# Sequence changes in a nanobody designed against a Streptomyces DUF5133 protein

Target, a DUF5133 domain-containing protein from Streptomyces (possibly one domain of it): MPSLLRELVERCERLRRRSAADSDPQTARELEEATYTLCVLTGTRQLDTALYVARRQLADSLVRHQPLRH

Starting nanobody (VHH): AVQLQASGGGFVQPGGSLRLSCAASGFTSGIIIQGWFRQAPGKEREFVSAILGLTGYTYYADSVKGRFTISRDNSKNTVYLQMNSLRAEDTATYYCAALARRAGYYPEAIYYWGQGTQVTVSS

Co-folded model of the target and the binder:
Amino acid sequence: MPSLLRELVERCERLRRRSAADSDPQTARELEEATYTLCVLTGTRQLDTALYVARRQLADSLVRHQPLRH
Amino acid sequence: AVQLQASGGGFVQPGGSLRLSCAASGFTSGIIIQGWFRQAPGKEREFVSAILGLTGYTYYADSVKGRFTISRDNSKNTVYLQMNSLRAEDTATYYCAALARRAGYYPEAIYYWGQGTQVTVSS
Repeated sequence: MPSLLRELVERCERLRRRSAADSDPQTARELEEATYTLCVLTGTRQLDTALYVARRQLADSLVRHQPLRH
Repeated sequence: AVQLQASGGGFVQPGGSLRLSCAASGFTSGIIIQGWFRQAPGKEREFVSAILGLTGYTYYADSVKGRFTISRDNSKNTVYLQMNSLRAEDTATYYCAALARRAGYYPEAIYYWGQGTQVTVSS
């Protein structure tokens, strides 16, 4: 789970930057799907909240190894 | 009844290849993400690869990048994991998992796990 969560956080941030610079419809669809996925995985409803929760979970994983995939 | 059926495991020599299949059945709502985890004896279960339900974007653990490829056949509701250049450290029970939307007015999701399929890589 930590490697999946890290990859998804990085992708959401990349897509958000691209979406802000370019109103490409495909980027918007990709951001929407990635956002929804991260929200579900973190138990949240908004991207900023999802990123906050995910970053906290990744920081806790670095301090204390725990499986997050269940 | 929702089921994930994993198959395709076996015994293989180092450098060999295997292809795992994960057939999903009984899902009435969309799958958000589907993928593979593995667990070796004495180790914690770890992420291997996943594919997003809508766009098909793929994720890989660092340890398998360049060697494993995940793909999906939407007509069969089946996800595949092509494992090439297998190593002894890839020996594990491989589990298919899915995160699916729960029916309702608000987006909710449920994790589903299949039974494992054994992959053994030994000289």

The site was largely helical. Nanobody CDR2 lay against target Leu4, Glu7, Leu8, Arg11, Glu33 and Thr37, while CDR1 and CDR3 together covered target Tyr36, Val40 and Leu41. Numbering is sequential along each chain rather than by an antibody scheme, and residues belong to the nanobody unless marked as the target's. All structures and outcomes were computed, with nothing measured in a laboratory.

## p.Tyr111Phe

Variant p.Tyr111Phe, assessed against the target, showed essentially no change in predicted affinity. Both rings at this CDR3 position rested on target Leu41, suggesting that the hydroxyl contributed little. Phe111 also reached target Met1, and Tyr106 met target Arg45, without evident benefit. The starting design remained the running best.

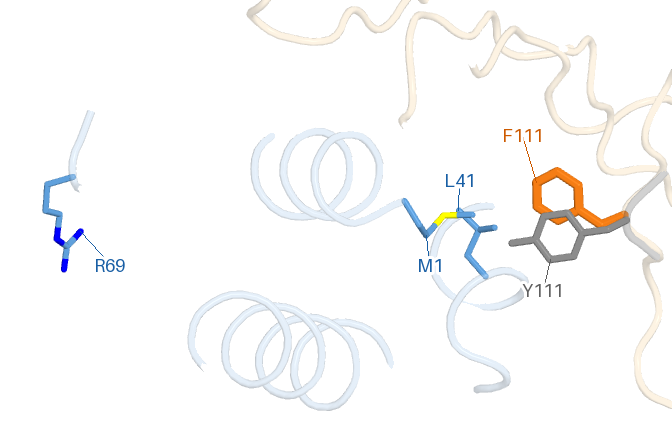
Close-up of p.Tyr111Phe, with the old side chain gray, the new one orange, and target Met1, Leu41 and Arg69 blue. In every panel, a dashed line is a polar contact in that particular model; only those that persist from model to model count as bonds in the text.

## p.Pro107Phe

Incorporating p.Pro107Phe was predicted to boost affinity. Pro107 in CDR3 had only grazed target Arg45, whereas Phe107 packed against target Tyr36, Cys39 and Arg45. Neighbouring Tyr106 gained a backbone hydrogen bond to target Tyr36. The aromatic ring probably covered a surface that proline could not reach, and removing proline may have let the loop settle. This variant became the running best.

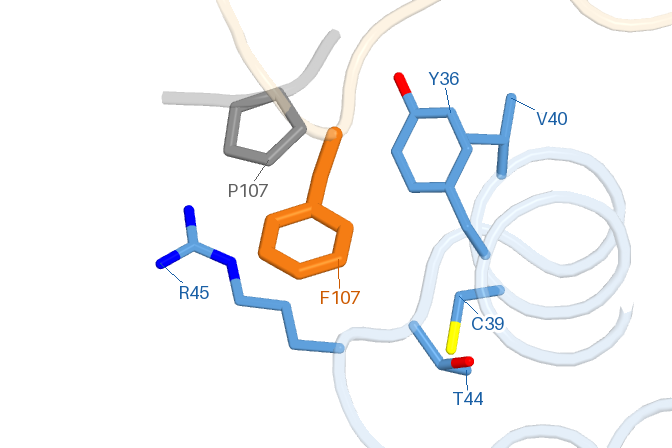
The p.Pro107Phe change with target Tyr36, Cys39, Val40, Thr44 and Arg45.

## p.Leu54Lys + p.Ala109Gly

For p.Leu54Lys + p.Ala109Gly, the predicted outcome was a gain of affinity. Lys54 in CDR2 kept leucine's packing and backbone hydrogen bond with target Glu33, and Gly109 in CDR3 brushed target Val40 as alanine had. Framework Glu46 newly touched target Met1. These contacts explained little, although a positive charge near target Glu33 or a more flexible CDR3 could have helped. Both changes entered the running best, their separate effects unknown.

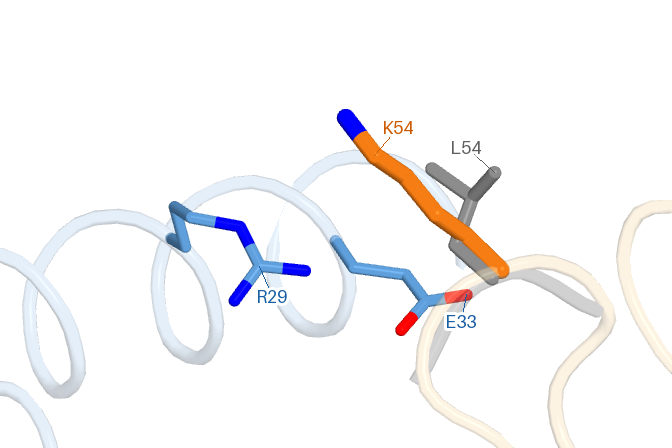
The p.Leu54Lys change with target Arg29 and Glu33.

## p.Tyr111Phe on the updated design

Variant p.Tyr111Phe, modelled in this background, left expected affinity about the same. Phenylalanine preserved the contact with target Leu41, while Glu46 parted from target Met1. The ring again seemed sufficient for this nonpolar contact, and the running best kept Tyr111.

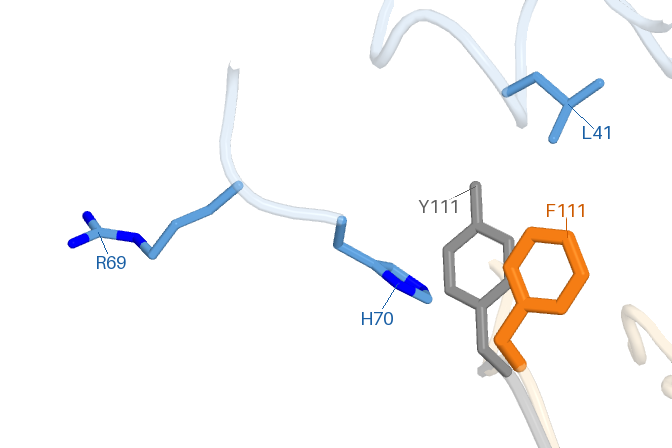
The p.Tyr111Phe change with target Leu41, Arg69 and His70.

## p.Ile32Trp + p.Ala50Leu

Introducing p.Ile32Trp + p.Ala50Leu was predicted to reduce affinity sharply. Ile32 in CDR1 had nestled against target Tyr36, Thr37 and Val40, and Ala50 in CDR2 had lightly touched target Leu4. The variant could not be placed reliably, so its contacts were unknown. Both replacements added bulk, and either may have crowded a close-fitting surface. Neither was kept.

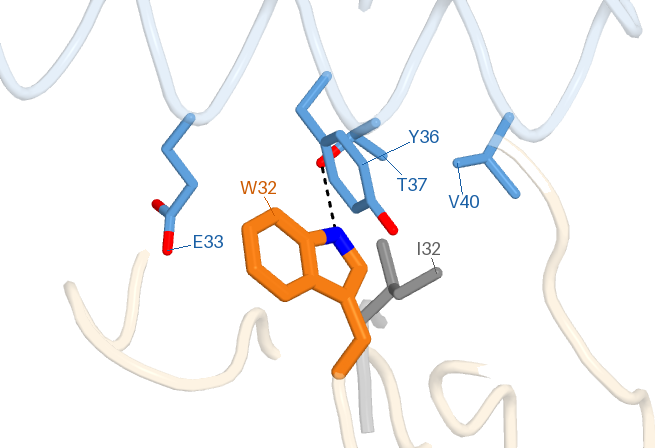
The p.Ile32Trp change with target Glu33, Tyr36, Thr37 and Val40.

## p.Tyr106Asn + p.Phe107Val

For p.Tyr106Asn + p.Phe107Val, the computed outcome was a loss of affinity. In CDR3, Asn106 retained the backbone hydrogen bond to target Tyr36 but lost tyrosine's packing there. Val107 touched target Thr44 and Arg45, giving up target Tyr36 and Cys39, and Glu46 left target Met1. Reduced cover of target Tyr36 was a plausible cause, though the two changes were not separated. The running best stood.

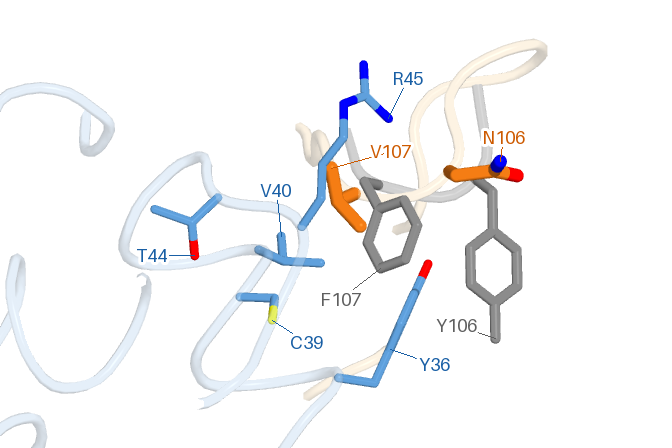
The p.Tyr106Asn + p.Phe107Val changes with target Tyr36, Cys39, Val40, Thr44 and Arg45.

## p.Tyr59Asn + p.Leu99Tyr + p.Tyr111Asp

Variant p.Tyr59Asn + p.Leu99Tyr + p.Tyr111Asp showed a large loss in predicted affinity. Tyr59 in CDR2 had spanned target Leu4, Glu7, Leu8 and Arg11, hydrogen bonding to the last. In CDR3, Leu99 had covered target Val40 and Leu41, with Tyr111 also on that leucine. No dependable binding arrangement emerged. Shortening residue 59, enlarging residue 99 or putting a charge beside target Leu41 could each have disrupted nonpolar packing. The set was discarded.

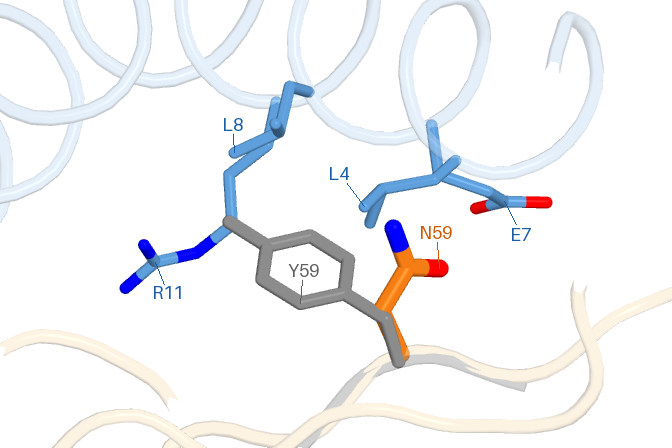
The p.Tyr59Asn change, with the variant laid onto the earlier design's pose, beside target Leu4, Glu7, Leu8 and Arg11.

## p.Gly53His + p.Tyr106Val + p.Glu108Leu

Incorporating p.Gly53His + p.Tyr106Val + p.Glu108Leu was predicted to lower affinity greatly. Residue 53 in CDR2 still only skimmed target Glu33, as did residue 108 in CDR3 with target Val40. Val106 kept the backbone hydrogen bond to target Tyr36 without the packing, and Tyr111 replaced Glu46 against target Met1. These modest shifts did not account for so large a loss; possibly the CDR2 turn needed glycine's flexibility. None of the changes was retained.

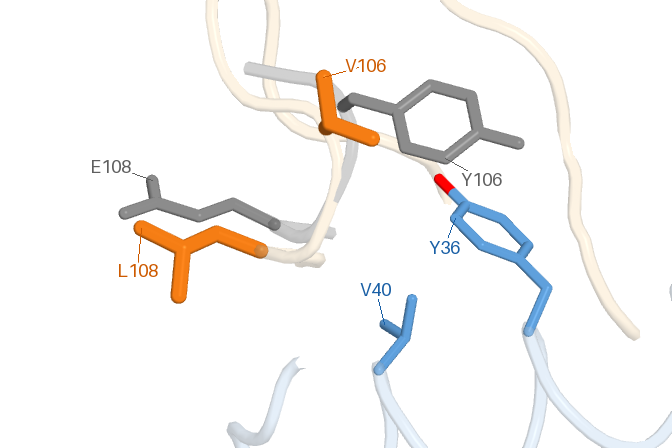
The p.Tyr106Val + p.Glu108Leu changes with target Tyr36 and Val40.

## p.Leu52Tyr + p.Tyr59Val + p.Phe107Ala

For p.Leu52Tyr + p.Tyr59Val + p.Phe107Ala, the predicted outcome was a steep loss of affinity. Leu52 in CDR2 had lain on target Glu33 and Thr37. Tyr52 instead met target Leu8, Ala34 and Thr37 and hydrogen bonded to target Arg11. Val59 held only target Leu4 and Glu7, and Ala107 only target Cys39. Also lost were Lys54's packing on target Glu33, Tyr106's backbone bond to target Tyr36 and Glu46's contact with target Met1. The new tyrosine apparently could not offset removing two rings, and may itself have been disruptive. The running best was unchanged.

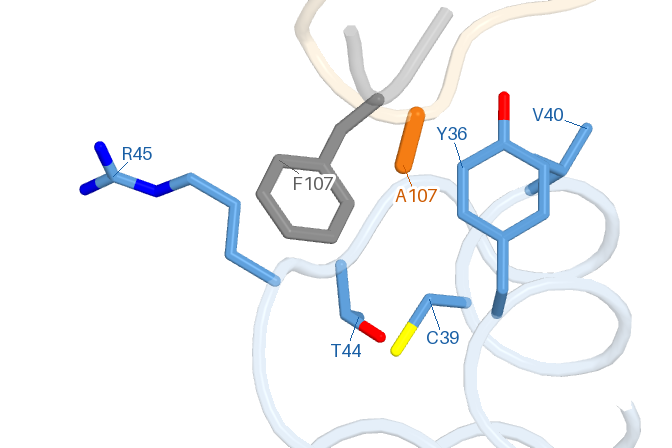
The p.Phe107Ala change with target Tyr36, Cys39, Val40, Thr44 and Arg45.

## p.Ile32Phe + p.Leu52Val

Variant p.Ile32Phe + p.Leu52Val had far lower computed affinity. Ile32 and Leu52 had both pressed on target Thr37 and its helical neighbours, and their replacement left no credible model of the complex. As with tryptophan, a ring at position 32 may have been too bulky, but the shorter Val52 could also have left a gap. Both changes were dropped.

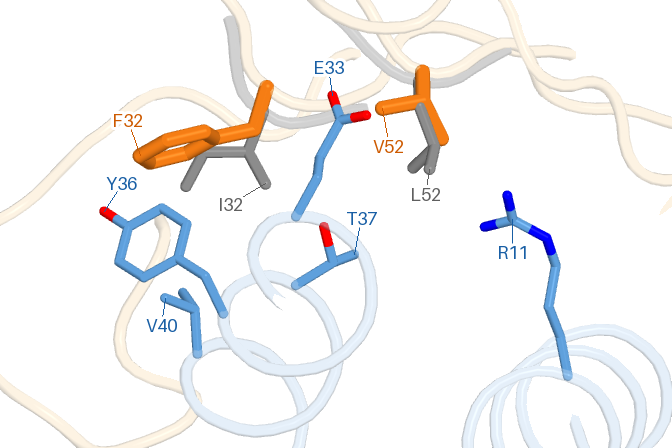
The p.Ile32Phe + p.Leu52Val changes, with the variant laid onto the earlier design's pose, beside target Arg11, Glu33, Tyr36, Thr37 and Val40.

## p.Lys54Arg + p.Tyr111Phe

Introducing p.Lys54Arg + p.Tyr111Phe was not predicted to alter affinity appreciably. Arg54 preserved lysine's contacts with target Glu33 and added a hydrogen bond to the backbone of target Arg29. Phe111 stayed on target Leu41 and reached target His70. Meanwhile, Ile33 lost target Leu4 and Glu46 lost target Met1. Conserving the charge and the ring probably preserved what mattered, and the running best kept Lys54 and Tyr111.

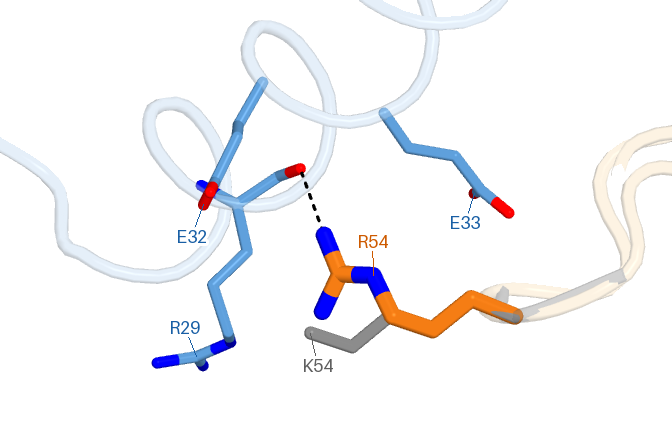
The p.Lys54Arg change with target Arg29, Glu32 and Glu33.

## p.Gly30Ser + p.Tyr105Arg + p.Tyr106Glu

For p.Gly30Ser + p.Tyr105Arg + p.Tyr106Glu, the modelled outcome was a gain of affinity. Residue 30 in CDR1 had no consistent target contact before or after. In CDR3, Arg105 grazed target Tyr36, whereas Tyr105 had lacked a steady partner. Glu106 gave up tyrosine's contacts with target Tyr36 and made a backbone hydrogen bond to target Arg45, while the Phe107 backbone took over bonding to target Tyr36. Glu46 left target Met1.

The loop may have seated better, perhaps helped by an acidic residue near target Arg45, although no salt bridge appeared there. No single change could be credited, and all three entered the running best.

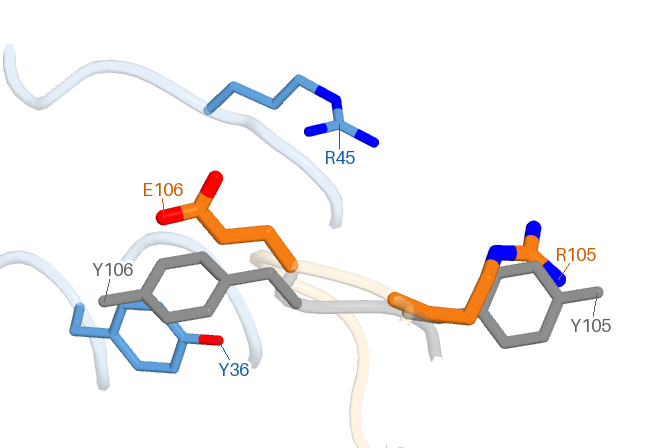
The p.Tyr105Arg + p.Tyr106Glu changes with target Tyr36 and Arg45.

## p.Leu52His + p.Tyr59Trp + p.Arg101Tyr

Variant p.Leu52His + p.Tyr59Trp + p.Arg101Tyr showed a severe drop in predicted affinity. Leu52 had contacted target Glu33 and Thr37, Tyr59 the target helix from Leu4 to Arg11, and Arg101 in CDR3 target Tyr36. The variant's placement was too uncertain to assign contacts. A polar residue at 52, a larger ring at 59 or the loss of flexible, charged Arg101 might each have spoiled the fit. The changes were not carried forward.

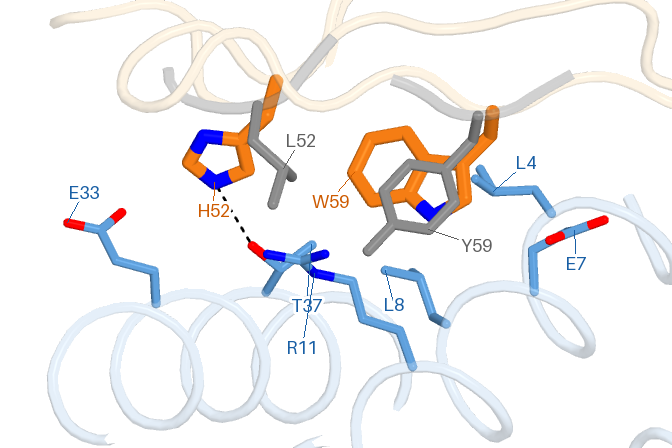
The p.Leu52His + p.Tyr59Trp changes with target Leu4, Glu7, Leu8, Arg11, Glu33 and Thr37.

## p.Thr55Asn

Incorporating p.Thr55Asn was predicted to reduce affinity greatly. Asn55 in CDR2 kept threonine's packing and its backbone and side-chain hydrogen bonds with target Glu33, but lost contact with target Glu30. In CDR3, the Glu106 backbone bond moved from target Arg45 to target Tyr36, and Phe107 lost its own. Hydrogen bonding at position 55 thus seemed insufficient, and threonine's compact, branched shape may have helped position the wider interface. Thr55 stayed.

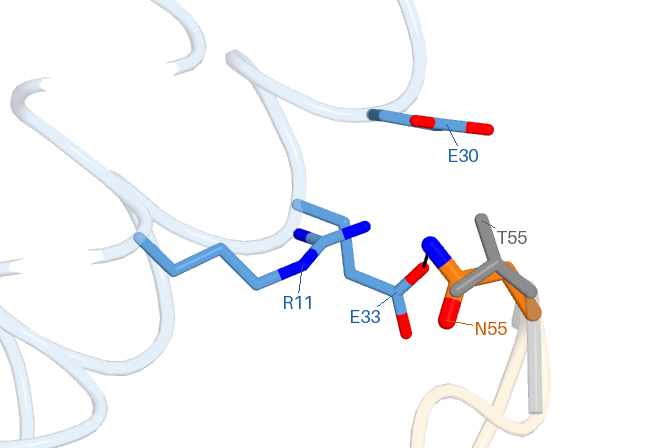
The p.Thr55Asn change with target Arg11, Glu30 and Glu33.

## p.Lys54His + p.Arg101His + p.Phe107Glu

For p.Lys54His + p.Arg101His + p.Phe107Glu, the predicted outcome was a large loss of affinity. His54 maintained the contacts with target Glu33, and His101 exchanged packing on target Tyr36 for a hydrogen bond. Glu107 lost phenylalanine's packing and backbone bond, merely brushing target Gly43 and Arg45. Glu106 lost its bond to target Arg45, while Tyr111 gained target Met1. Removing the ring was a likely contributor, though replacing two positive residues could also have mattered. The running best stood.

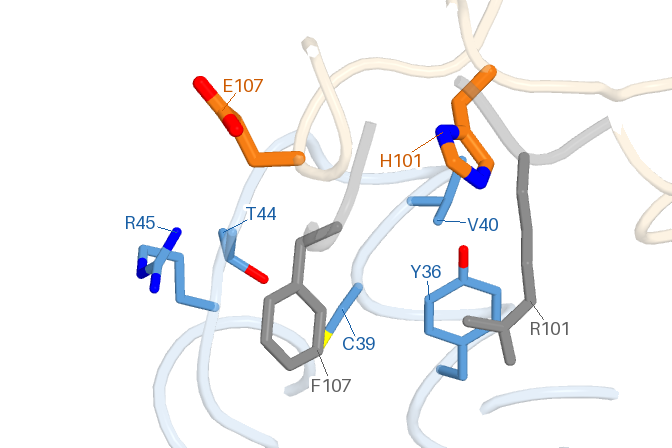
The p.Arg101His + p.Phe107Glu changes with target Tyr36, Cys39, Val40, Thr44 and Arg45.

## p.Lys54Arg + p.Gly109Ile

Variant p.Lys54Arg + p.Gly109Ile had much weaker predicted affinity. The nanobody sat differently on the target, with Arg54 leaving target Glu33 for target Tyr36. Ile109, like glycine, scarcely touched target Val40. Because Arg54 had been tolerated in an earlier combination, bulk or stiffness at position 109 was the likelier cause, although it was not tested alone. Neither change was kept.

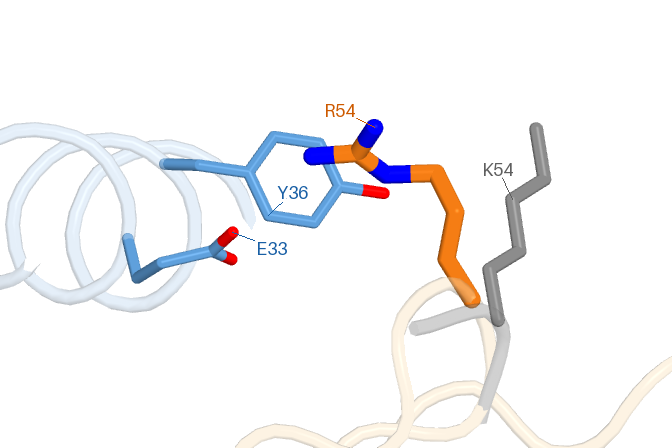
The p.Lys54Arg change, with the old binder laid onto the new pose, beside target Glu33 and Tyr36.

## p.Gly30Ser + p.Leu54Lys + p.Tyr105Arg + p.Tyr106Glu + p.Pro107Phe + p.Ala109Gly

The best design overall carried these six changes. Its predicted affinity was far above that of the start, and its interface was modelled with confidence.

Final nanobody: AVQLQASGGGFVQPGGSLRLSCAASGFTSSIIIQGWFRQAPGKEREFVSAILGKTGYTYYADSVKGRFTISRDNSKNTVYLQMNSLRAEDTATYYCAALARRAGREFEGIYYWGQGTQVTVSS

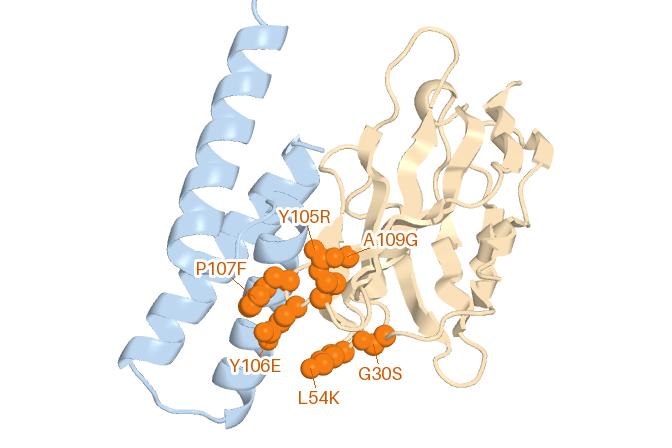
The whole final complex, with the target pale blue, the nanobody pale orange and the side chains that differ from the start as orange spheres.

## What the predictions favored

The clearest preference was for phenylalanine at position 107, covering target Tyr36, Cys39 and Arg45, and threonine at 55, hydrogen bonding to target Glu33 while touching target Glu30. Each was supported by a single-change variant.

Combined changes suggested keeping medium-sized aliphatic residues at 32, 52 and 99 against target Thr37, Val40 and Leu41, and Tyr59 across target Leu4, Glu7, Leu8 and Arg11. Position 111 accepted tyrosine or phenylalanine, and position 54 appeared to suit lysine or arginine. Positions 105 and 106 accommodated charged residues, with 106 bonding through its backbone. Framework Asp62 and Lys65 formed salt bridges with target Arg6 and Glu7, respectively, but were never varied.

The predictions disfavored asparagine at 55 and, on evidence from combinations only, aromatic bulk at 32, small or acidic residues at 107, and large replacements for Gly53 or Gly109. Overall, they favored preserving the close CDR1 and CDR2 packing while extending CDR3 over the surface around target Tyr36.